Student: An arginine on one of the target's helices draws acidic binder side chains around it, and I'd like to understand the site it belongs to. The target is a YciI family protein from an unclassified Corynebacterium, possibly just one domain, and the binder is an 85-residue minibinder.

Target sequence: MTTFAIEYQYNPTSEKILEHRPKHREFLANLLKEGKLLASGPITEPAGSSLIIIRLAEGATIADAEAEMEKDPFHQEGALDARTFQVWDPVLNVFQD

Starting binder: SQQEQRIRQLYEEYAQRIRQFGAQFGGQFDAIKEDVLEDIERIKDALIRRGALAQEFEQYLQRMFETFQRVLERKNREAQEAAQQ

Predicted structure:
Amino acid sequence: MTTFAIEYQYNPTSEKILEHRPKHREFLANLLKEGKLLASGPITEPAGSSLIIIRLAEGATIADAEAEMEKDPFHQEGALDARTFQVWDPVLNVFQD
Amino acid sequence: SQQEQRIRQLYEEYAQRIRQFGAQFGGQFDAIKEDVLEDIERIKDALIRRGALAQEFEQYLQRMFETFQRVLERKNREAQEAAQQ
């Protein structure tokens, strides 16, 4: 399994964020059901970003992670200021299932 | 502390205002409302933890509430217009 750390940057009080957050959360809930989401949540200090941890098949690349996140309503509706994708090795963690 | 107590008071005030405003739409936009309520609670906790000034939270709450009102009013107008077609 290959794990990715994805960080979103956004204005937490923008209309697009408020409007699309419920659908964004539905999108993440579906990834959770598919066993692809390990954790997701806002970074609150400082506010205006979030961290999303996904796990895909062994050998998966950044391009695969980007494809997986393509349909996120936040991305589709242009609500984000930026997003970054990193391969992340959780050497010490509680995700080891 | 006095700042922590004021932050908690601001939270309760704005949570009530958000619920009251959302109720004007008969539950139609409760998903947005509940997400906003969760966000302001989370930010309250973060600001208390780092010893922030209550004024910082108040500015955030004012902006959040104004945005919440605009979004709900716009979505309500769009829903009414769609029903007329």

Tutor: That is the target's Arg25. Its helical stretch also presents Glu15, Leu18, Glu19, Arg21 and Pro22, with Thr13, Thr44 and Glu45 on loops. The binder meets them with its second and third helices. All structures and binding changes here come from a computational model that assesses predicted interfaces, and none is measured. Each variant is compared with the template, the best design up to that point.

Student: What happens with Asp39 to Pro in the binder's second helix, together with Arg74 to Gln in the third?

Tutor: The pair is predicted to impair binding severely. Asp39 forms a salt bridge with target Arg21, and Arg74 with target Glu15 and Glu19, whereas the variant has no reliable docked arrangement. Both charges disappear and proline tends to disrupt helices, so either mutation could be responsible.

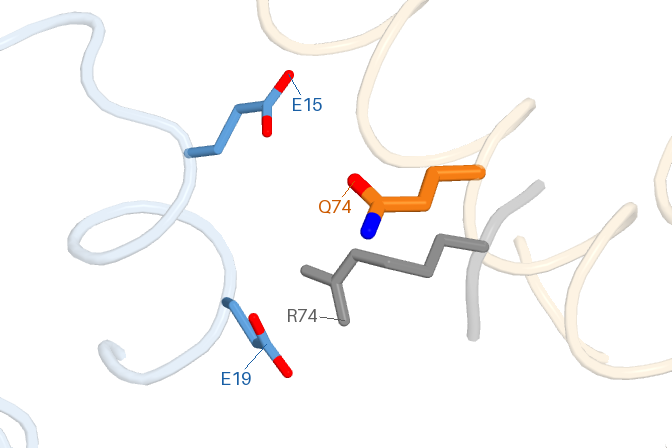
Arg74 to Gln near target Glu15 and Glu19, with the old side chain gray, the new one orange and target residues blue. Each close-up shows one of several predicted models, with close polar atoms joined by dashes; some don't hold up in repeat predictions, and the text doesn't count them.

Student: And Ala31 to Ile, in the second helix?

Tutor: Predicted binding is essentially unchanged. Both side chains rest against target Pro22, while the neighboring binder Ile32 loses its contact with that proline. The extra bulk may simply trade one nonpolar contact for another.

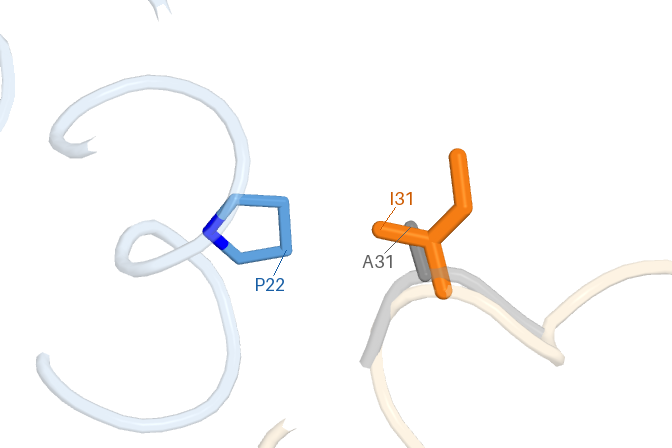
Ala31 to Ile beside target Pro22.

Student: What about Asp35 to Glu with Arg42 to Tyr, both in that helix?

Tutor: This variant is predicted to bind more weakly. Glu35 keeps the salt bridge to target Arg25 and adds contact with Pro22. Tyr42 lies against target Pro42 and Thr44 as the arginine does, without a positive charge near Arg25. That sounds favorable, but binder Ala46 and Arg49 lose touch with target Glu45, which may outweigh it.

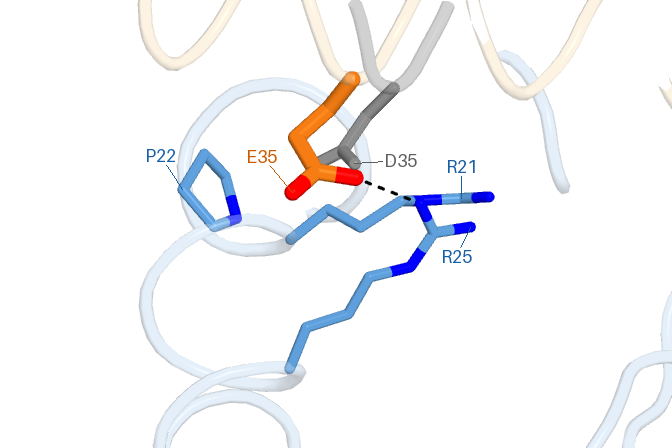
Asp35 to Glu with target Arg21, Pro22 and Arg25.

Student: How does Phe68 to Asn fare, in the third helix?

Tutor: It makes no appreciable difference to predicted binding. Either residue only grazes target Leu18, so the aromatic ring seems to add little to the interface.

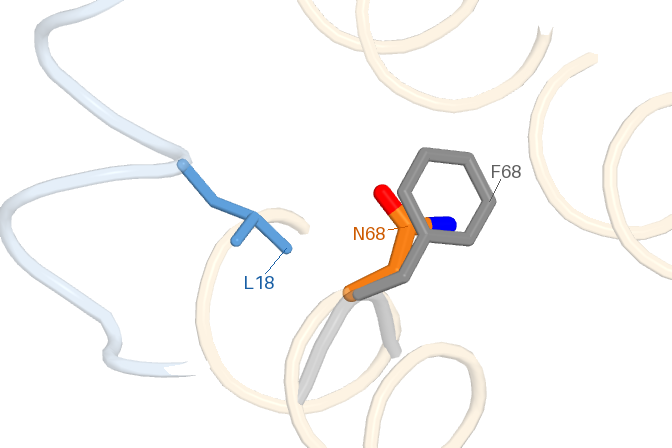
Phe68 to Asn near target Leu18.

Student: Suppose Arg42 to Lys is combined with Arg74 to Asn?

Tutor: Together they are predicted to impair binding. Lys42 hardly reaches target Pro42 and Thr44, where the arginine packs. The short, neutral Asn74 only brushes target Glu15 and cannot replace the salt bridges to Glu15 and Glu19. Both losses are plausible causes.

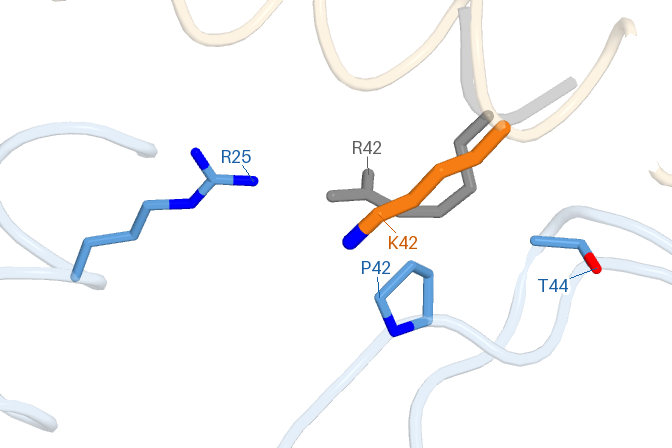
Arg42 to Lys with target Arg25, Pro42 and Thr44.

Student: What does Lys75 to Leu do, in the third helix?

Tutor: It is predicted to improve binding, and this variant becomes the template. The lysine's salt bridge to target Glu19 gives way to leucine packing against that residue, and binder Glu78 no longer sits close to Glu19's like charge. An exposed salt bridge can be worth little, and Arg74 already pairs with Glu19, so packing and reduced repulsion may be the better bargain.

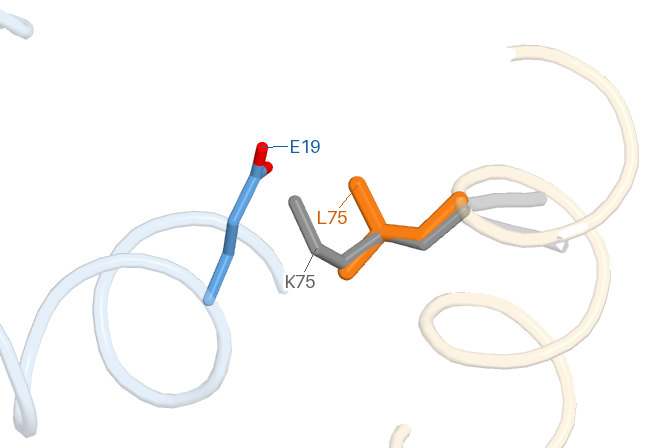
Lys75 to Leu beside target Glu19.

Student: And Arg50 to Met, in the second helix?

Tutor: That variant is predicted to bind far more weakly. In the current template Arg50 lies against target Glu45, and methionine does too, but binder Thr67 loses its packing on target Thr13 and Ser14. The local contacts don't explain so large a drop, though a positive charge near Glu45 may matter even without a salt bridge.

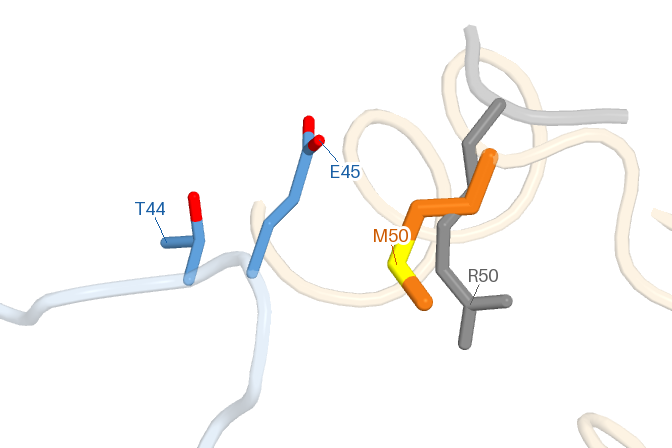
Arg50 to Met with target Thr44 and Glu45.

Student: What comes of Asp39 to Tyr plus Ala46 to His, in the same helix?

Tutor: Predicted binding stays about level. Tyr39 packs against target Arg21 instead of pairing with its charge, and binder Asp35 picks up that salt bridge. His46 keeps alanine's contact with target Thr44 and extends to Glu45. Some packing is lost elsewhere, so gains and losses may cancel.

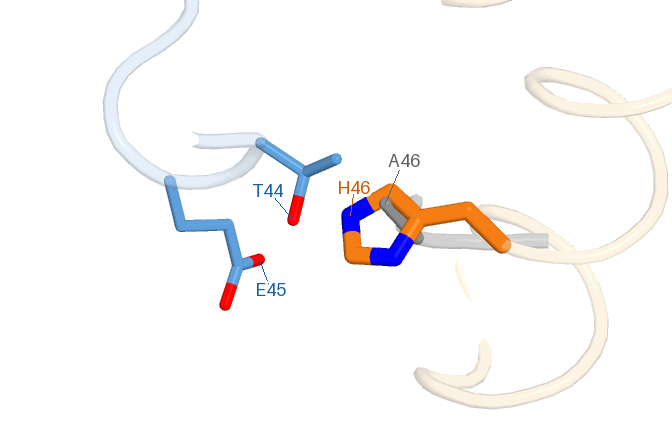
Ala46 to His with target Thr44 and Glu45.

Student: How about Ile32 to Arg in the second helix and Val71 to Ile in the third?

Tutor: These are predicted to impair binding sharply. Arg32 stays on target Pro22 and adds a hydrogen bond to the backbone of Glu19. Ile71 touches target Glu15 and Leu18, where valine touches Glu15 and Glu19. Meanwhile binder Met64 loses its packing on target Leu18, and Thr67 on Thr13. The larger side chains may unsettle the fit, but neither can be singled out.

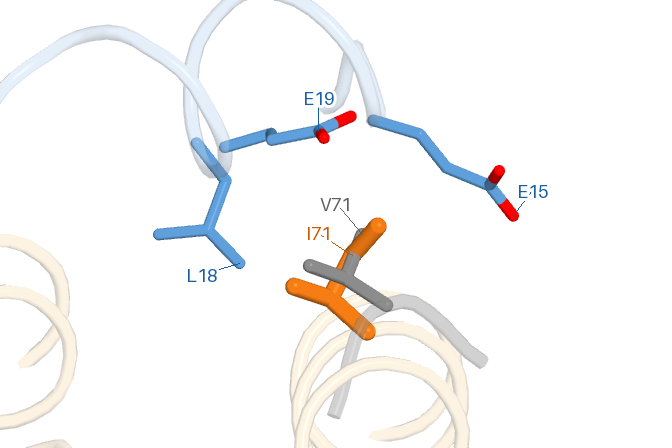
Val71 to Ile with target Glu15, Leu18 and Glu19.

Student: And Arg50 to Leu with Arg74 to Tyr?

Tutor: The variant is predicted to bind much more weakly, and the model finds no convincing placement for it. The template has Arg50 against target Glu45 and Arg74 paired with Glu15 and Glu19. Removing positive charge opposite both acidic patches is a likely explanation.

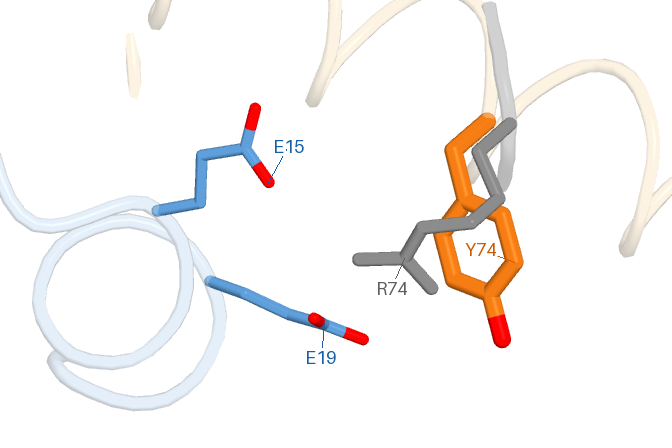
Arg74 to Tyr near target Glu15 and Glu19.

Student: What is the effect of Tyr60 to Thr, in the third helix?

Tutor: Weaker binding is predicted. Tyrosine packs against target Thr13, while the smaller threonine makes no lasting contact. Binder Met64 also comes away from target Thr13 and Leu18, and Thr67 loses its hydrogen bond to the Thr13 backbone. Despite new packing elsewhere, the ring seems to help seat this helix against the loop.

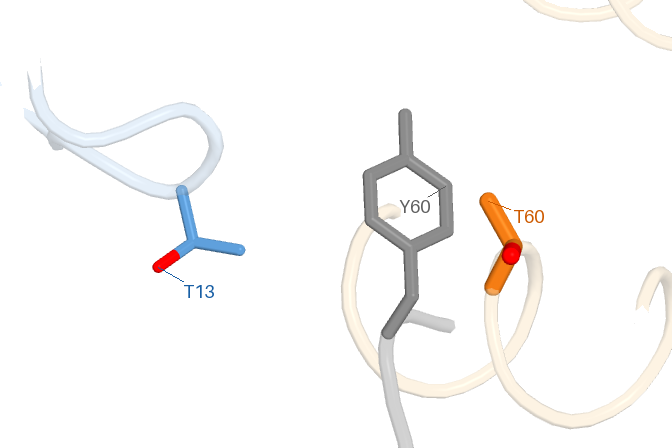
Tyr60 to Thr near target Thr13.

Student: What if Ile32 to Ala comes with Arg50 to Tyr?

Tutor: The combination is predicted to impair binding greatly. Ile32 normally contacts target Pro22 and Arg50 contacts Glu45, but this variant's position on the target is too uncertain to describe. The result fits a need for Arg50, although shrinking Ile32 could also contribute.

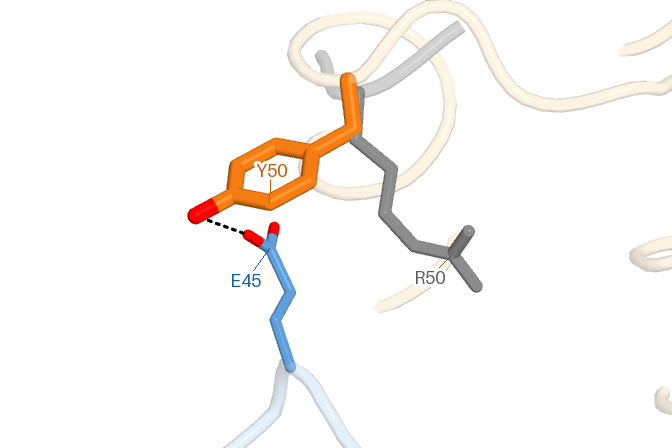
Arg50 to Tyr near target Glu45.

Student: And Asp39 to Glu alone?

Tutor: Predicted binding hardly moves. The glutamate only skims target Arg21, losing aspartate's salt bridge, and binder Thr67 loses packing on target Thr13 and Ser14. This particular bridge appears dispensable here, as it does in the Tyr39 variant.

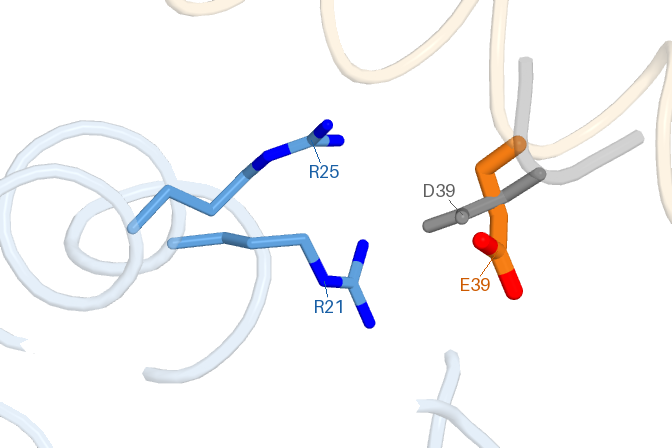
Asp39 to Glu with target Arg21 and Arg25.

Student: How do Ala46 to Lys and Leu75 to Tyr do together?

Tutor: They are predicted to make the binder bind far more weakly. Each keeps its packing and adds a hydrogen bond, Lys46 to target Thr44 and Tyr75 to target Glu19. However, binder Ile32, Asp35 and Met64 lose packing on target Pro22, Arg25 and Thr13, respectively. Similar losses accompany the neutral Tyr39 and His46 variant, so the contacts leave this drop largely unexplained.

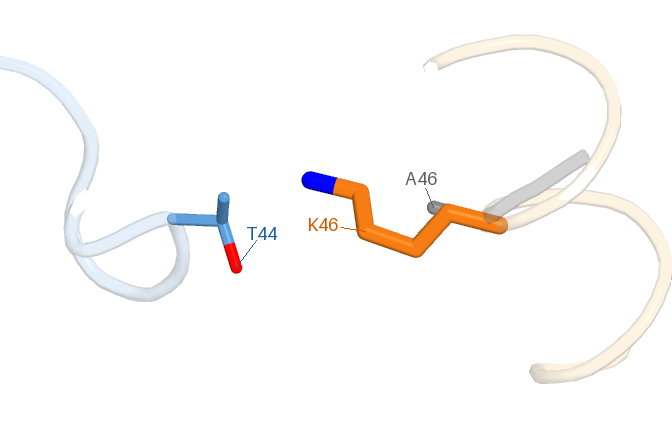
Ala46 to Lys beside target Thr44, with the old binder laid onto the new pose.

Student: What about Ile43 to Gln, in the second helix?

Tutor: This is predicted to improve binding, and Gln43 joins Leu75 in the template. Isoleucine makes only glancing contact with target Thr44 and Ala47, and glutamine only with Ala47. No new interaction accounts for the gain, though a polar side chain may suit this loosely packed spot.

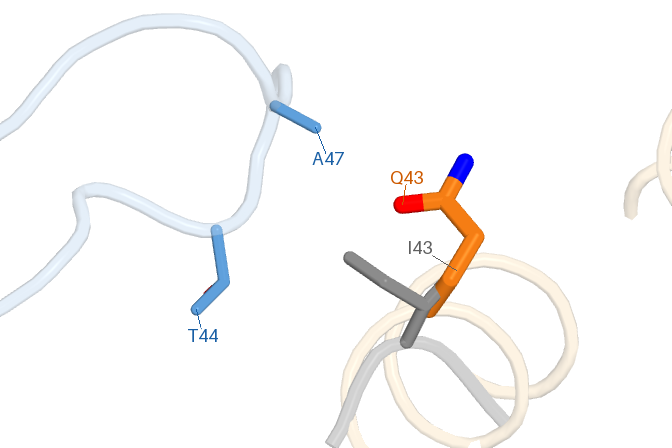
Ile43 to Gln near target Thr44 and Ala47.

Student: And Glu38 to Trp in the second helix, with Val71 to Ala?

Tutor: Much weaker binding is predicted. Trp38 lies against target Arg25 but gives up glutamate's salt bridge to it. Ala71 keeps contact with target Glu15 and falls short of Glu19, and binder Arg42 leaves target Thr44. Lost charge pairing, lost packing or both could be behind it.

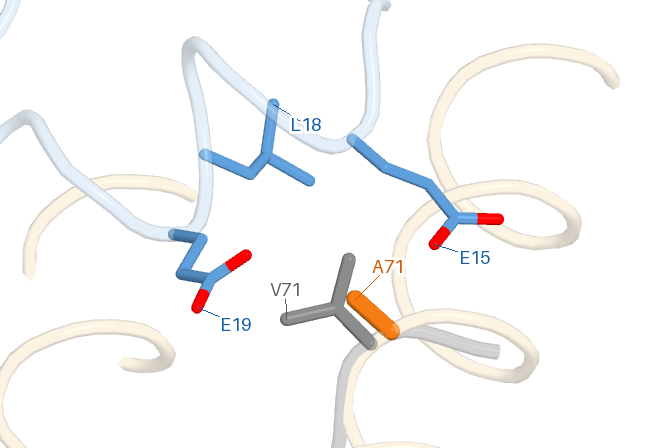
Val71 to Ala with target Glu15, Leu18 and Glu19.

Student: How does Leu75 to Met compare?

Tutor: The two are predicted to bind about equally well. Methionine packs on target Glu19 as leucine does, although binder Glu78 is again close to that glutamate. This suggests that nonpolar packing at position 75 matters more than relieving the repulsion. Leucine stays.

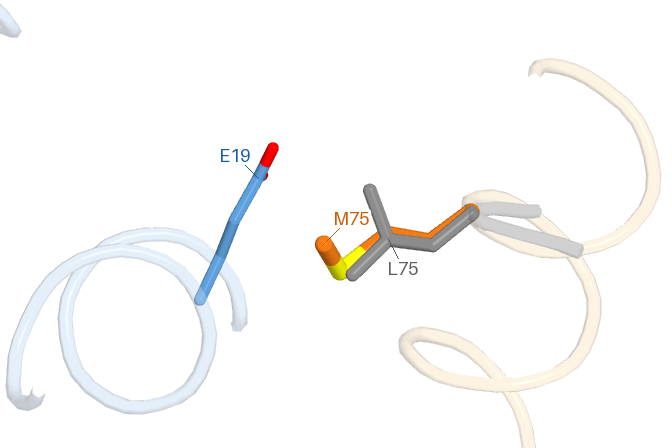
Leu75 to Met beside target Glu19.

Student: What happens when Asp39 to Glu is paired with Thr67 to Ser, in the third helix?

Tutor: The variant is predicted to bind more tightly, and both mutations enter the template. Glu39 now packs on target Arg21 and forms salt bridges to Arg21 and Arg25. Ser67 keeps the hydrogen bond to target Thr13's backbone while shedding threonine's packing on Thr13, Ser14, Glu15 and Leu18. Binder Arg70 gains packing on target Glu15 as Arg74 loses its bridge there. Glu39 alone is neutral in an earlier template, so serine may let it settle differently, but no variant isolates Ser67.

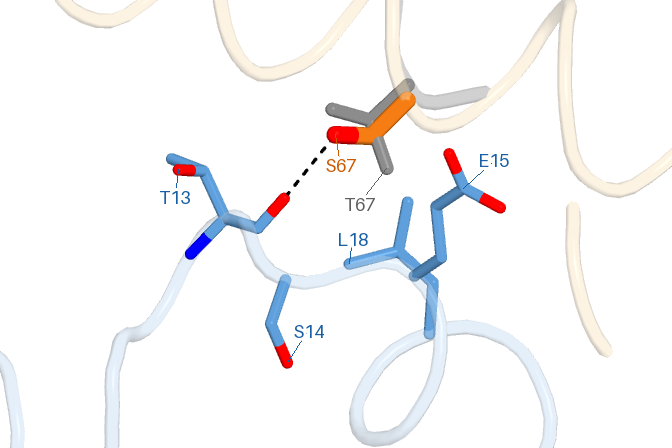
Thr67 to Ser with target Thr13, Ser14, Glu15 and Leu18.

Student: And Met64 to Gln, in the third helix?

Tutor: It is predicted to impair binding. Glutamine keeps contact with target Thr13 and adds a hydrogen bond to the backbone of Pro12, but loses methionine's packing on Leu18. Binder Ile32 and Phe68 gain contact with that leucine, apparently without making up for it. A nonpolar side chain seems better suited here.

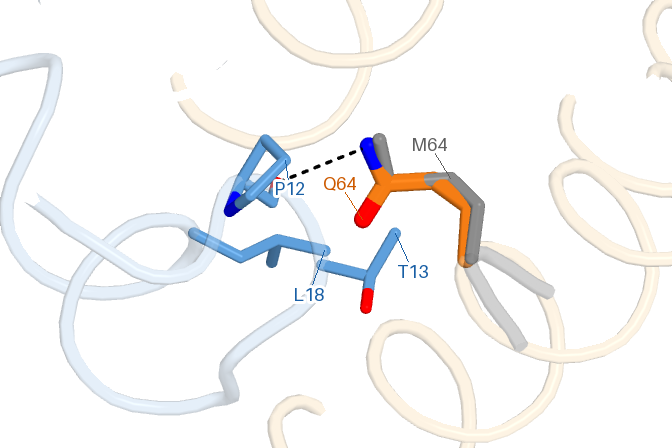
Met64 to Gln with target Pro12, Thr13 and Leu18.

Student: Which design comes out best overall?

Tutor: The one carrying Asp39 to Glu, Ile43 to Gln, Thr67 to Ser and Lys75 to Leu. It is predicted to bind far more tightly than the starting binder, and its interface is modelled with confidence.

Final binder: SQQEQRIRQLYEEYAQRIRQFGAQFGGQFDAIKEDVLEEIERQKDALIRRGALAQEFEQYLQRMFESFQRVLERLNREAQEAAQQ

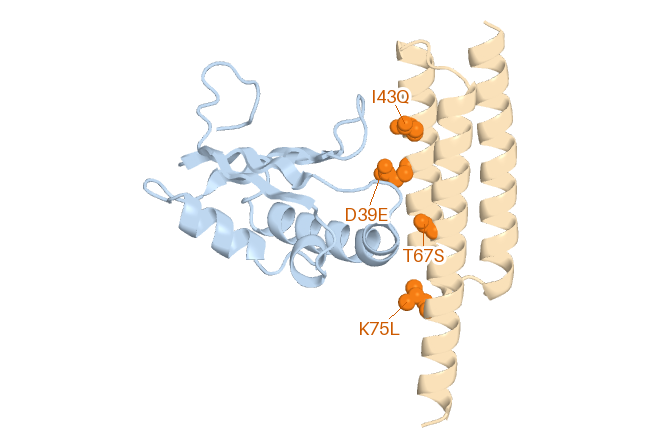
The whole final complex, with the target pale blue, the binder pale orange and side chains that differ from the start as orange spheres.

Student: So what does this target want from a binder?

Tutor: The predictions favor matched charges around a nonpolar center. Acidic side chains at binder positions 35, 38 and 39 face the target's Arg21 and Arg25, with some latitude at 39. Arginines at 70 and 74 meet target Glu15 and Glu19, Arg49 pairs with target Glu45, and Arg42 packs on target Pro42 and Thr44. Arg50 is worth keeping too, although it makes no steady contact in the final model.

Between these, binder Ala31 and Ile32 cover target Pro22, Val36 and Met64 cover Leu18, and Tyr60 rests on Thr13. Position 67 suits a small hydroxyl side chain that bonds to the Thr13 backbone. Against target Glu19, the predictions favor valine at 71 and leucine or methionine at 75, while the peripheral position 43 does better with glutamine than isoleucine.

They disfavor replacing Arg50, shrinking Tyr60 to threonine or putting glutamine at 64. Changes at 32, 38, 42, 71 and 74 also call for caution, though that evidence comes only from paired mutations. Avoid giving up established packing for an extra hydrogen bond, since several variants gain one and are still predicted to bind more weakly.